Q: The target is a carboxypeptidase regulatory-like domain-containing protein from Planctomycetales. Its sequence: MSDALKATFRALPLLACMLGAAGCDSGPETAPVSGTVTFRGQPLRFGTVMFQHESGGQPAIGAIQSDGSFQLTTPGLGDGVRVGPQLVRITCFEGNDPNNSQSLGSGEPVLGRTLIPMKYSSFGGSGLTAEVKSGGEPQSFEFDLAP
The starting design is a 91-residue minibinder: SDDDEEAEAAIAILRALLYRYQQMLNSRQAQLRQELQQYAKFKKVNEDDPDDEEIKTVLKDKKEQIFYLIRQIRNVMILQEIARILLRALQ

Computed backbone of the complex, before any changes:
Amino acid sequence: MSDALKATFRALPLLACMLGAAGCDSGPETAPVSGTVTFRGQPLRFGTVMFQHESGGQPAIGAIQSDGSFQLTTPGLGDGVRVGPQLVRITCFEGNDPNNSQSLGSGEPVLGRTLIPMKYSSFGGSGLTAEVKSGGEPQSFEFDLAP
Amino acid sequence: SDDDEEAEAAIAILRALLYRYQQMLNSRQAQLRQELQQYAKFKKVNEDDPDDEEIKTVLKDKKEQIFYLIRQIRNVMILQEIARILLRALQ
């Protein structure tokens, strides 16, 4: 076996590791994040919270529970949120209400009206931010949405 | 032998990566479908109320998120194809 062929064969495991590092193991630092959402002084009973780091990337996502609480995960990074400054958006559609579900003929949910001001549905327009601190400590954020 | 053990380790890593890439694709494609559904809804609201600047801001943000997700899906598909090629070369 030639030396060039041996070098190629031995480099393949290193390249496989580099693919893994590019995909998962070289990801940014994360921390556990939870919190609550209220609107007009009342907990939101359903909806979605998203955090996106100001530099971009995969948003962290969490469903709002019936008590207004949420816990975020970042698809591909696990049960946390990337450390650093975050832009926040929150959506709450009538059709996501577990007590008032409707479906299209295809079985897809009907979204219905947004139940909070539309500006909260965008990272740029919501005016909501959060700073996720390094160190791995659980962090909690409270969002009281204005009418 | 040592060469055989290195190849087996690389094969195991590549199979795990292919599984992870598929999970990433499934997740990002689901997110893309949600953003497209919401974009279509707010686009319709904008047509019914074209003077509302808040709707325009929401649409711009969702459009940017849609493009981001498309790029991420493409990037992961490229990595997945590279991993498949390497796996075939080791088998």
Where do they meet?

A: The binder's two helices lie against a largely nonpolar target helix, around Phe9 to Gly20, and a mixed surface that includes Gln52, Arg89, Phe93 and the stretch from Pro109 to Phe123. All structures and binding effects here are computed and would need testing by experiment. Each mutant is compared with the template, the best binder so far.

Q: What happens with Glu35 to Gln plus Asp61 to Arg?

A: The modelled interaction gets much weaker, and the binder has no reliable placement. Glu35, in the first helix, forms a salt bridge with target Arg89. Asp61, in the second, touches target Ser122 and hydrogen-bonds to the Phe123 backbone. Removing both acids and adding a positive charge near Arg89 is probably unfavorable, though the mutations cannot be judged separately.

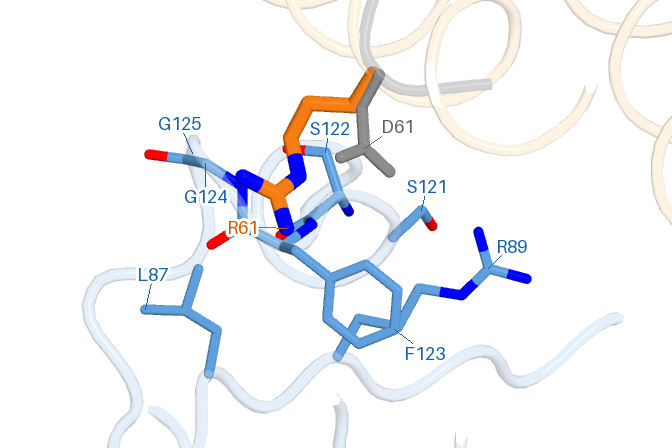
Asp61 to Arg overlaid on the template's pose, with the old side chain gray, the new one orange, and target residues including Arg89 and Phe123 blue. Each close-up shows one of several predicted models, with close polar atoms joined by dashes; the description keeps to bonds found in a majority of the models.

Q: And Glu54 to Trp?

A: This makes the modelled interaction far weaker, leaving no dependable pose. In the second helix, Glu54 rests against target Lys119. A bulky, neutral ring may suit that positive neighbor less than an acid does.

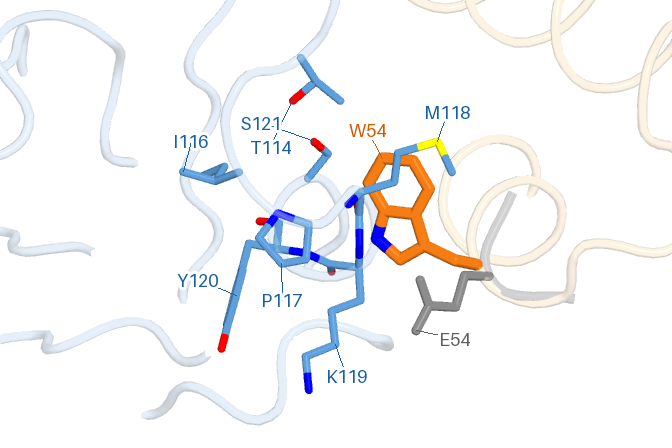
Glu54 to Trp overlaid on the template's pose, near target Met118 and Lys119.

Q: What about Glu6 to Leu with Leu17 to Phe?

A: The modelled interaction gets stronger, and this mutant becomes the template. Both lie in the first helix. Glu6 only grazes target Arg10 and Pro13, and Leu6 has no consistent partner here. Phe17 keeps leucine's contacts with target Leu19 and Gly20 and adds Ala16. A broad ring plausibly covers these nonpolar residues better, but either mutation could contribute.

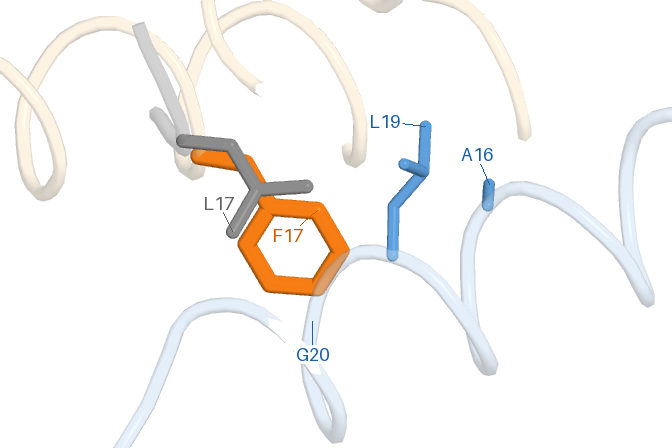
Leu17 to Phe beside target Ala16, Leu19 and Gly20.

Q: Does Leu6 to Ile change anything?

A: The modelled interaction stays about the same, so Leu6 remains. Ile6 reaches target Phe9, and binder Asp61 gains a salt bridge with target Arg89, without a net benefit.

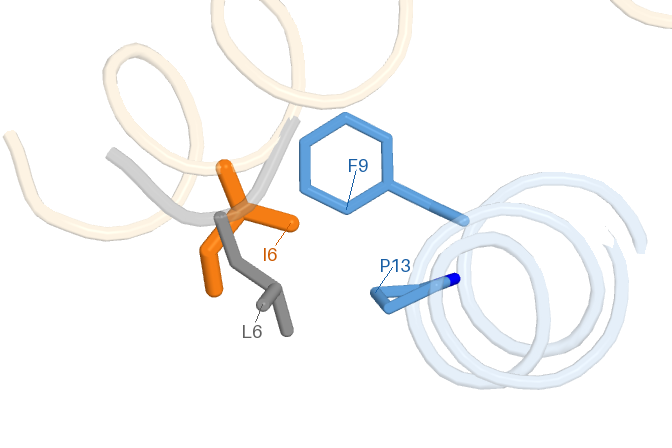
Leu6 to Ile near target Phe9 and Pro13.

Q: How does Met24 to Tyr fare alongside Glu35 to Asp?

A: The modelled interaction is much weaker, with no trustworthy pose. Met24, in the first helix, lies against target Gly23, where a rigid ring might not fit. Asp35 keeps the charge but may be too short to reach target Arg89. Either could be responsible.

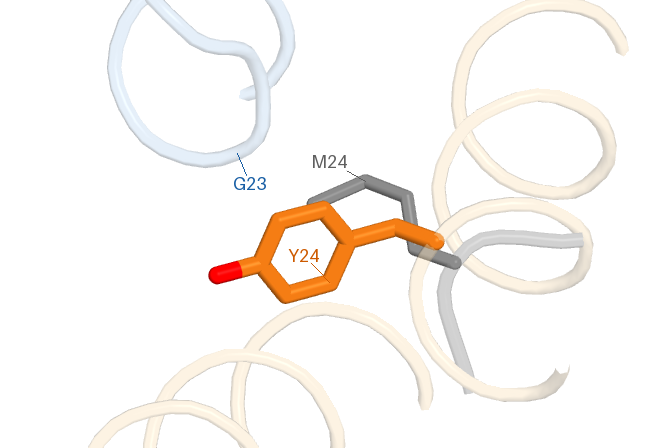
Met24 to Tyr overlaid on the template's pose, by target Gly23.

Q: And Gln38 to Lys?

A: The modelled interaction weakens sharply, and the binding position becomes uncertain. Gln38, in the first helix, sits against target Phe93. Lysine would bring a positive charge to that nonpolar surface and near target Arg89, a likely mismatch.

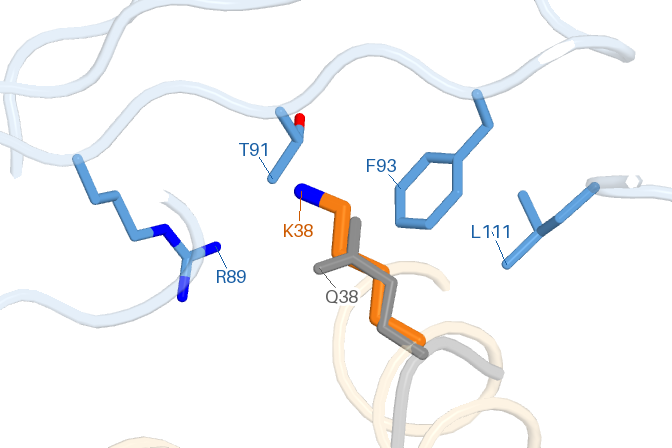
Gln38 to Lys overlaid on the template's pose, with target Arg89, Phe93 and Leu111.

Q: What does Glu54 to Trp do on the current template?

A: Again the modelled interaction is far weaker, with no settled pose. The changes at binder positions 6 and 17 do not appear to offset replacing the acid beside target Lys119.

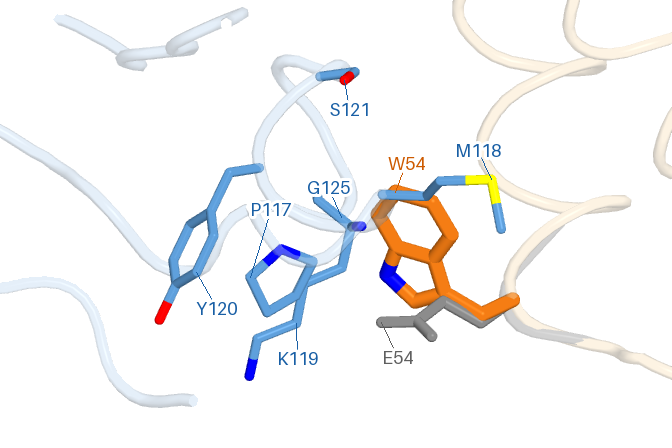
Glu54 to Trp overlaid on the template's pose, near target Lys119 and Ser121.

Q: What about Phe42 to Leu together with Tyr68 to His?

A: A much weaker modelled interaction results, without a clear placement. Phe42, in the first helix, nestles among target Phe93, Met118 and Ser121, while Tyr68, in the second, covers target Gly57. Both replacements are smaller and may leave gaps, though their effects are not separated.

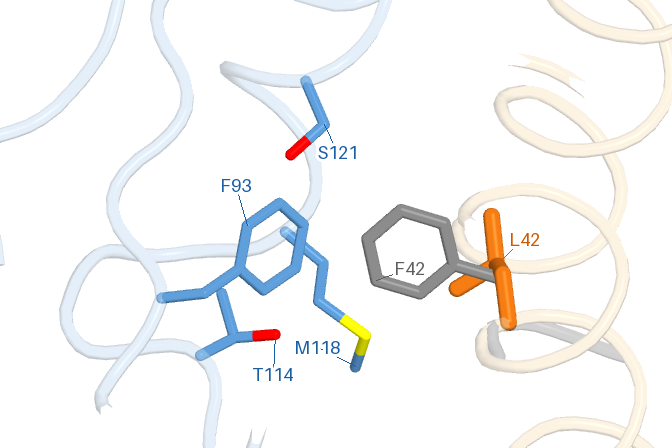
Phe42 to Leu overlaid on the template's pose, among target Phe93, Met118 and Ser121.

Q: And Lys41 to Asn with Val58 to Gln?

A: Together they greatly weaken the modelled interaction, and no pose is convincing. Lys41, in the first helix, lies along target Phe93 and Leu111 and hydrogen-bonds to the Gly112 backbone. Asparagine may lack that reach. In the second helix, glutamine makes Val58's contact point with target Ser122 polar. The loss could come from either.

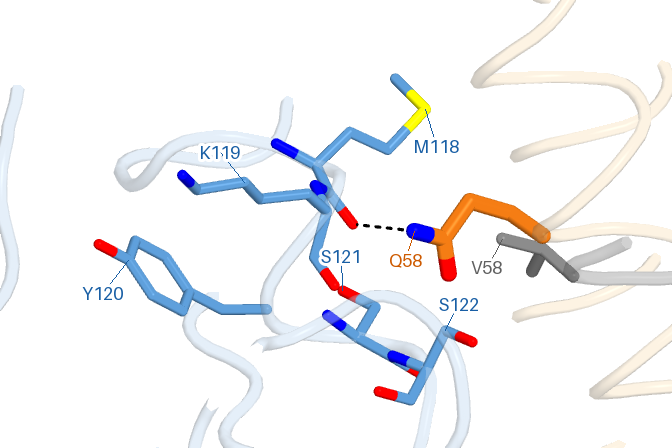
Val58 to Gln near target Met118 and Ser122.

Q: How about Ile55 to Tyr?

A: The modelled interaction gets far weaker, leaving the pose in doubt. Ile55, in the second helix, makes a hydrophobic contact with target Met118. Tyrosine may be too large for that space.

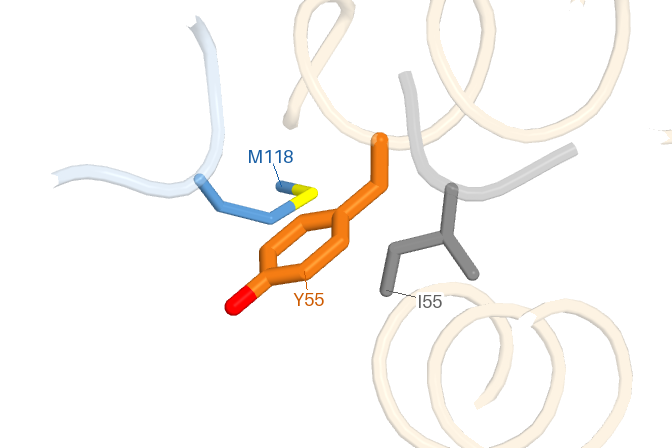
Ile55 to Tyr beside target Met118.

Q: What does Gln65 to Asn do?

A: It makes the modelled interaction much weaker, with no reliable arrangement. Gln65, in the second helix, hydrogen-bonds to target Gln52. Asparagine offers the same amide one carbon shorter, which suggests that reach matters.

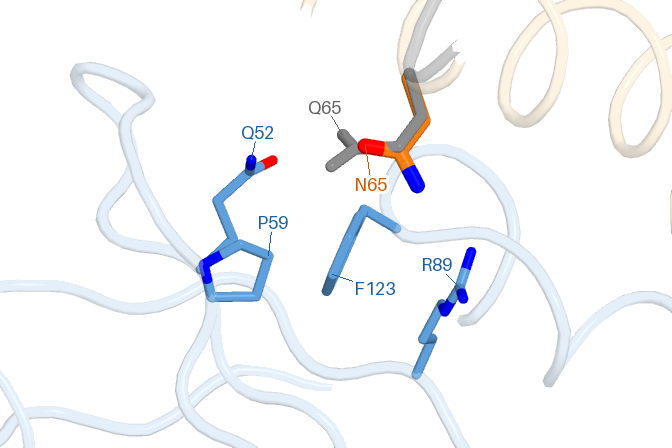
Gln65 to Asn overlaid on the template's pose, with target Gln52 and Phe123.

Q: And Gln37 to Asn?

A: The modelled interaction becomes far weaker, and the binder finds no firm placement. Gln37, in the first helix, leans on target Leu111. Asparagine may fall short of it, and is also less favorable in a helix.

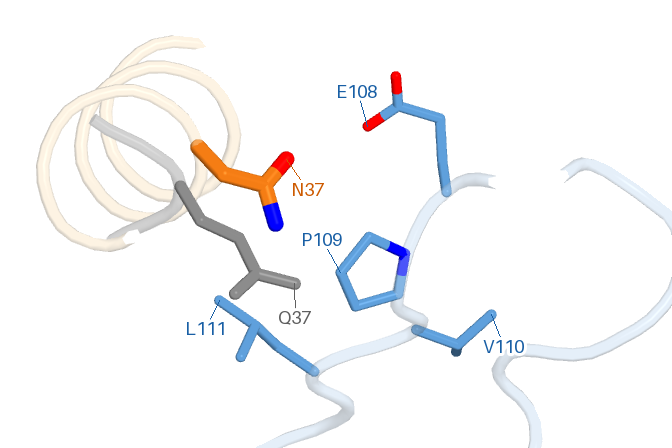
Gln37 to Asn near target Pro109 and Leu111.

Q: What happens with Val58 to Ile?

A: The modelled interaction gets stronger, and Ile58 joins the template. It keeps valine's contact with target Ser122 and extends to Met118, although binder Val45 loses touch with that methionine. The extra carbon probably improves the hydrophobic fit.

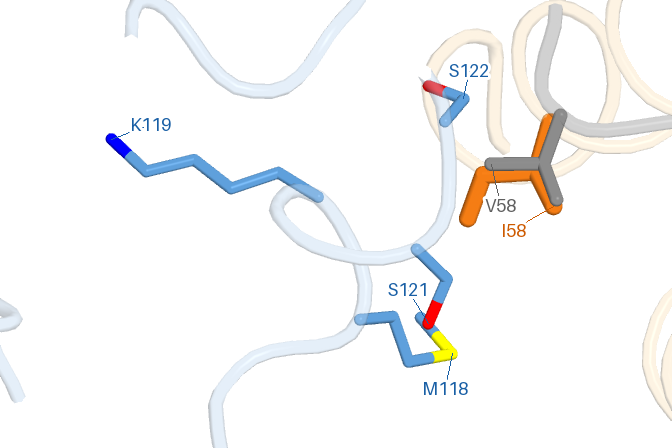
Val58 to Ile beside target Met118 and Ser122.

Q: What about Tyr39 to Phe plus Lys41 to Tyr?

A: The modelled interaction is essentially unchanged, so neither is kept. Binder position 39 has no lasting target contact either way. Tyr41 retains target Phe93 and Leu111, adds Arg113, and trades the backbone hydrogen bond at Gly112 for one at Thr114. A ring seems able to stand in for lysine's long chain.

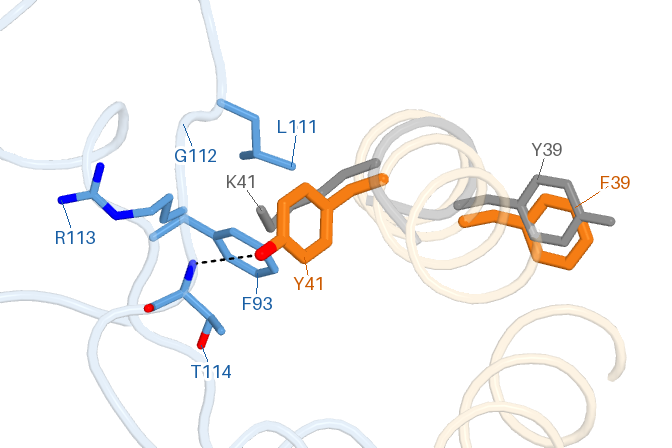
Lys41 to Tyr and Tyr39 to Phe, with target Phe93, Leu111, Arg113 and Thr114.

Q: And Ala10 to Leu?

A: The modelled interaction holds about level, and Ala10 stays. In the first helix, alanine touches target Pro13, whereas leucine meets Thr8 and Leu15. Binder Asp3, Leu6 and Leu14 also gain contacts, so this end seems to rearrange without benefit.

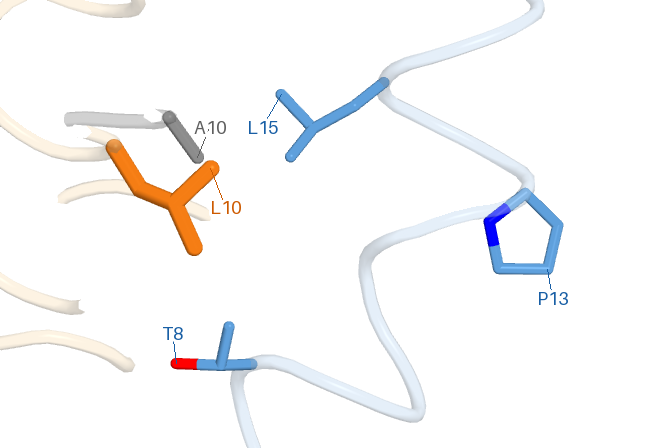
Ala10 to Leu near target Thr8, Pro13 and Leu15.

Q: How does Val76 to Tyr fare?

A: A stronger modelled interaction makes this the new template. Val76, in the second helix, has no regular target partner, and Tyr76 only brushes target Gly23. Binder Met24 gains a contact with target Gly76, so the effect may be indirect, but the contacts do not clearly explain it.

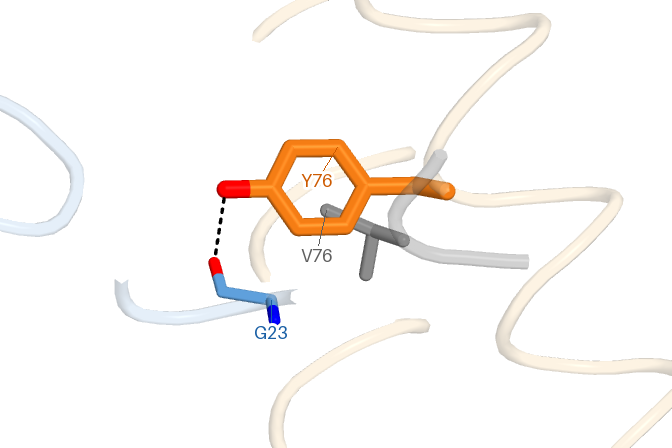
Val76 to Tyr near target Gly23.

Q: And Asp3 to Glu?

A: There is no real change in the modelled interaction, so Asp3 remains. At the start of the first helix, it touches target Met1, while Glu3 skims Phe9 and Arg10. Binder Ala10 gains target Pro13, but binder Leu6 and Tyr21 lose their packing against Phe9 and Leu19, respectively.

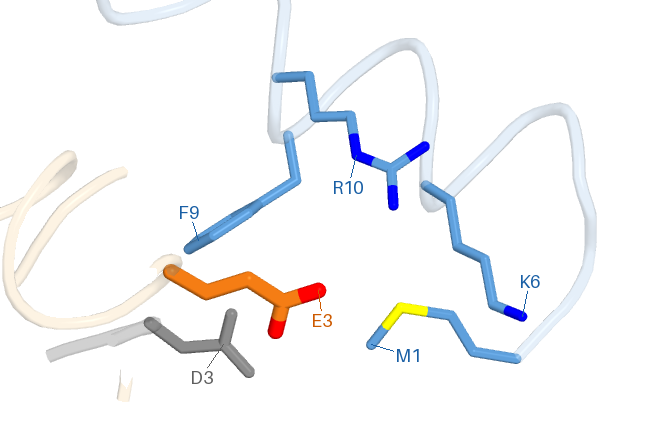
Asp3 to Glu with target Met1, Phe9 and Arg10.

Q: Which design comes out best overall?

A: The one combining Glu6 to Leu, Leu17 to Phe, Val58 to Ile and Val76 to Tyr. Its modelled interaction is much stronger than the starting design's, and its interface is predicted with confidence.
Its sequence: SDDDELAEAAIAILRAFLYRYQQMLNSRQAQLRQELQQYAKFKKVNEDDPDDEEIKTILKDKKEQIFYLIRQIRNYMILQEIARILLRALQ

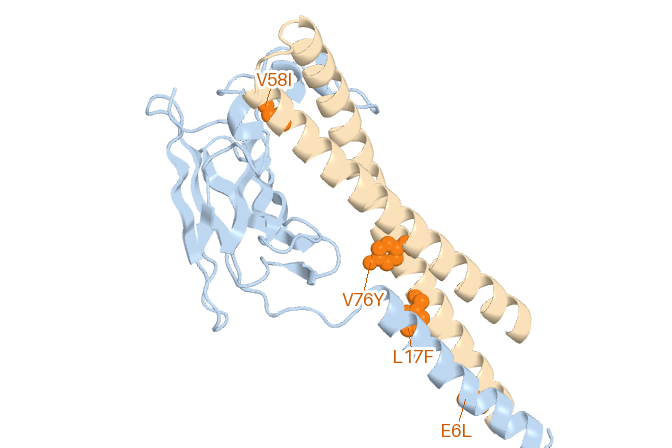
The final complex, with the target pale blue, the binder pale orange and the side chains that differ from the start as orange spheres.

Q: What does this target want from a binder?

A: The predictions favor hydrophobic cover for the target helix, with binder Leu6 against Phe9 and Pro13, and Phe17 against Leu19 and Gly20. Around target Phe93 and Met118, they favor binder Phe42, Ile55 and Ile58, plus lysine or tyrosine at 41. Tyr76 is also favored, for unclear reasons.

The preferred polar side chains are binder Glu35 and Asp61 at target Arg89, Glu54 beside Lys119, and full-length glutamines at 37, 38 and 65, facing Leu111, Phe93 and Gln52.

The predictions argue against positive charge near target Arg89, shortening binder Gln37 or Gln65, tryptophan at 54 and tyrosine at 55. Changing binder Met24, Glu35, Phe42, Asp61 or Tyr68 looks risky, though that evidence comes only from paired mutations. Extra contacts near the binder's N-terminus do not by themselves strengthen the modelled interaction.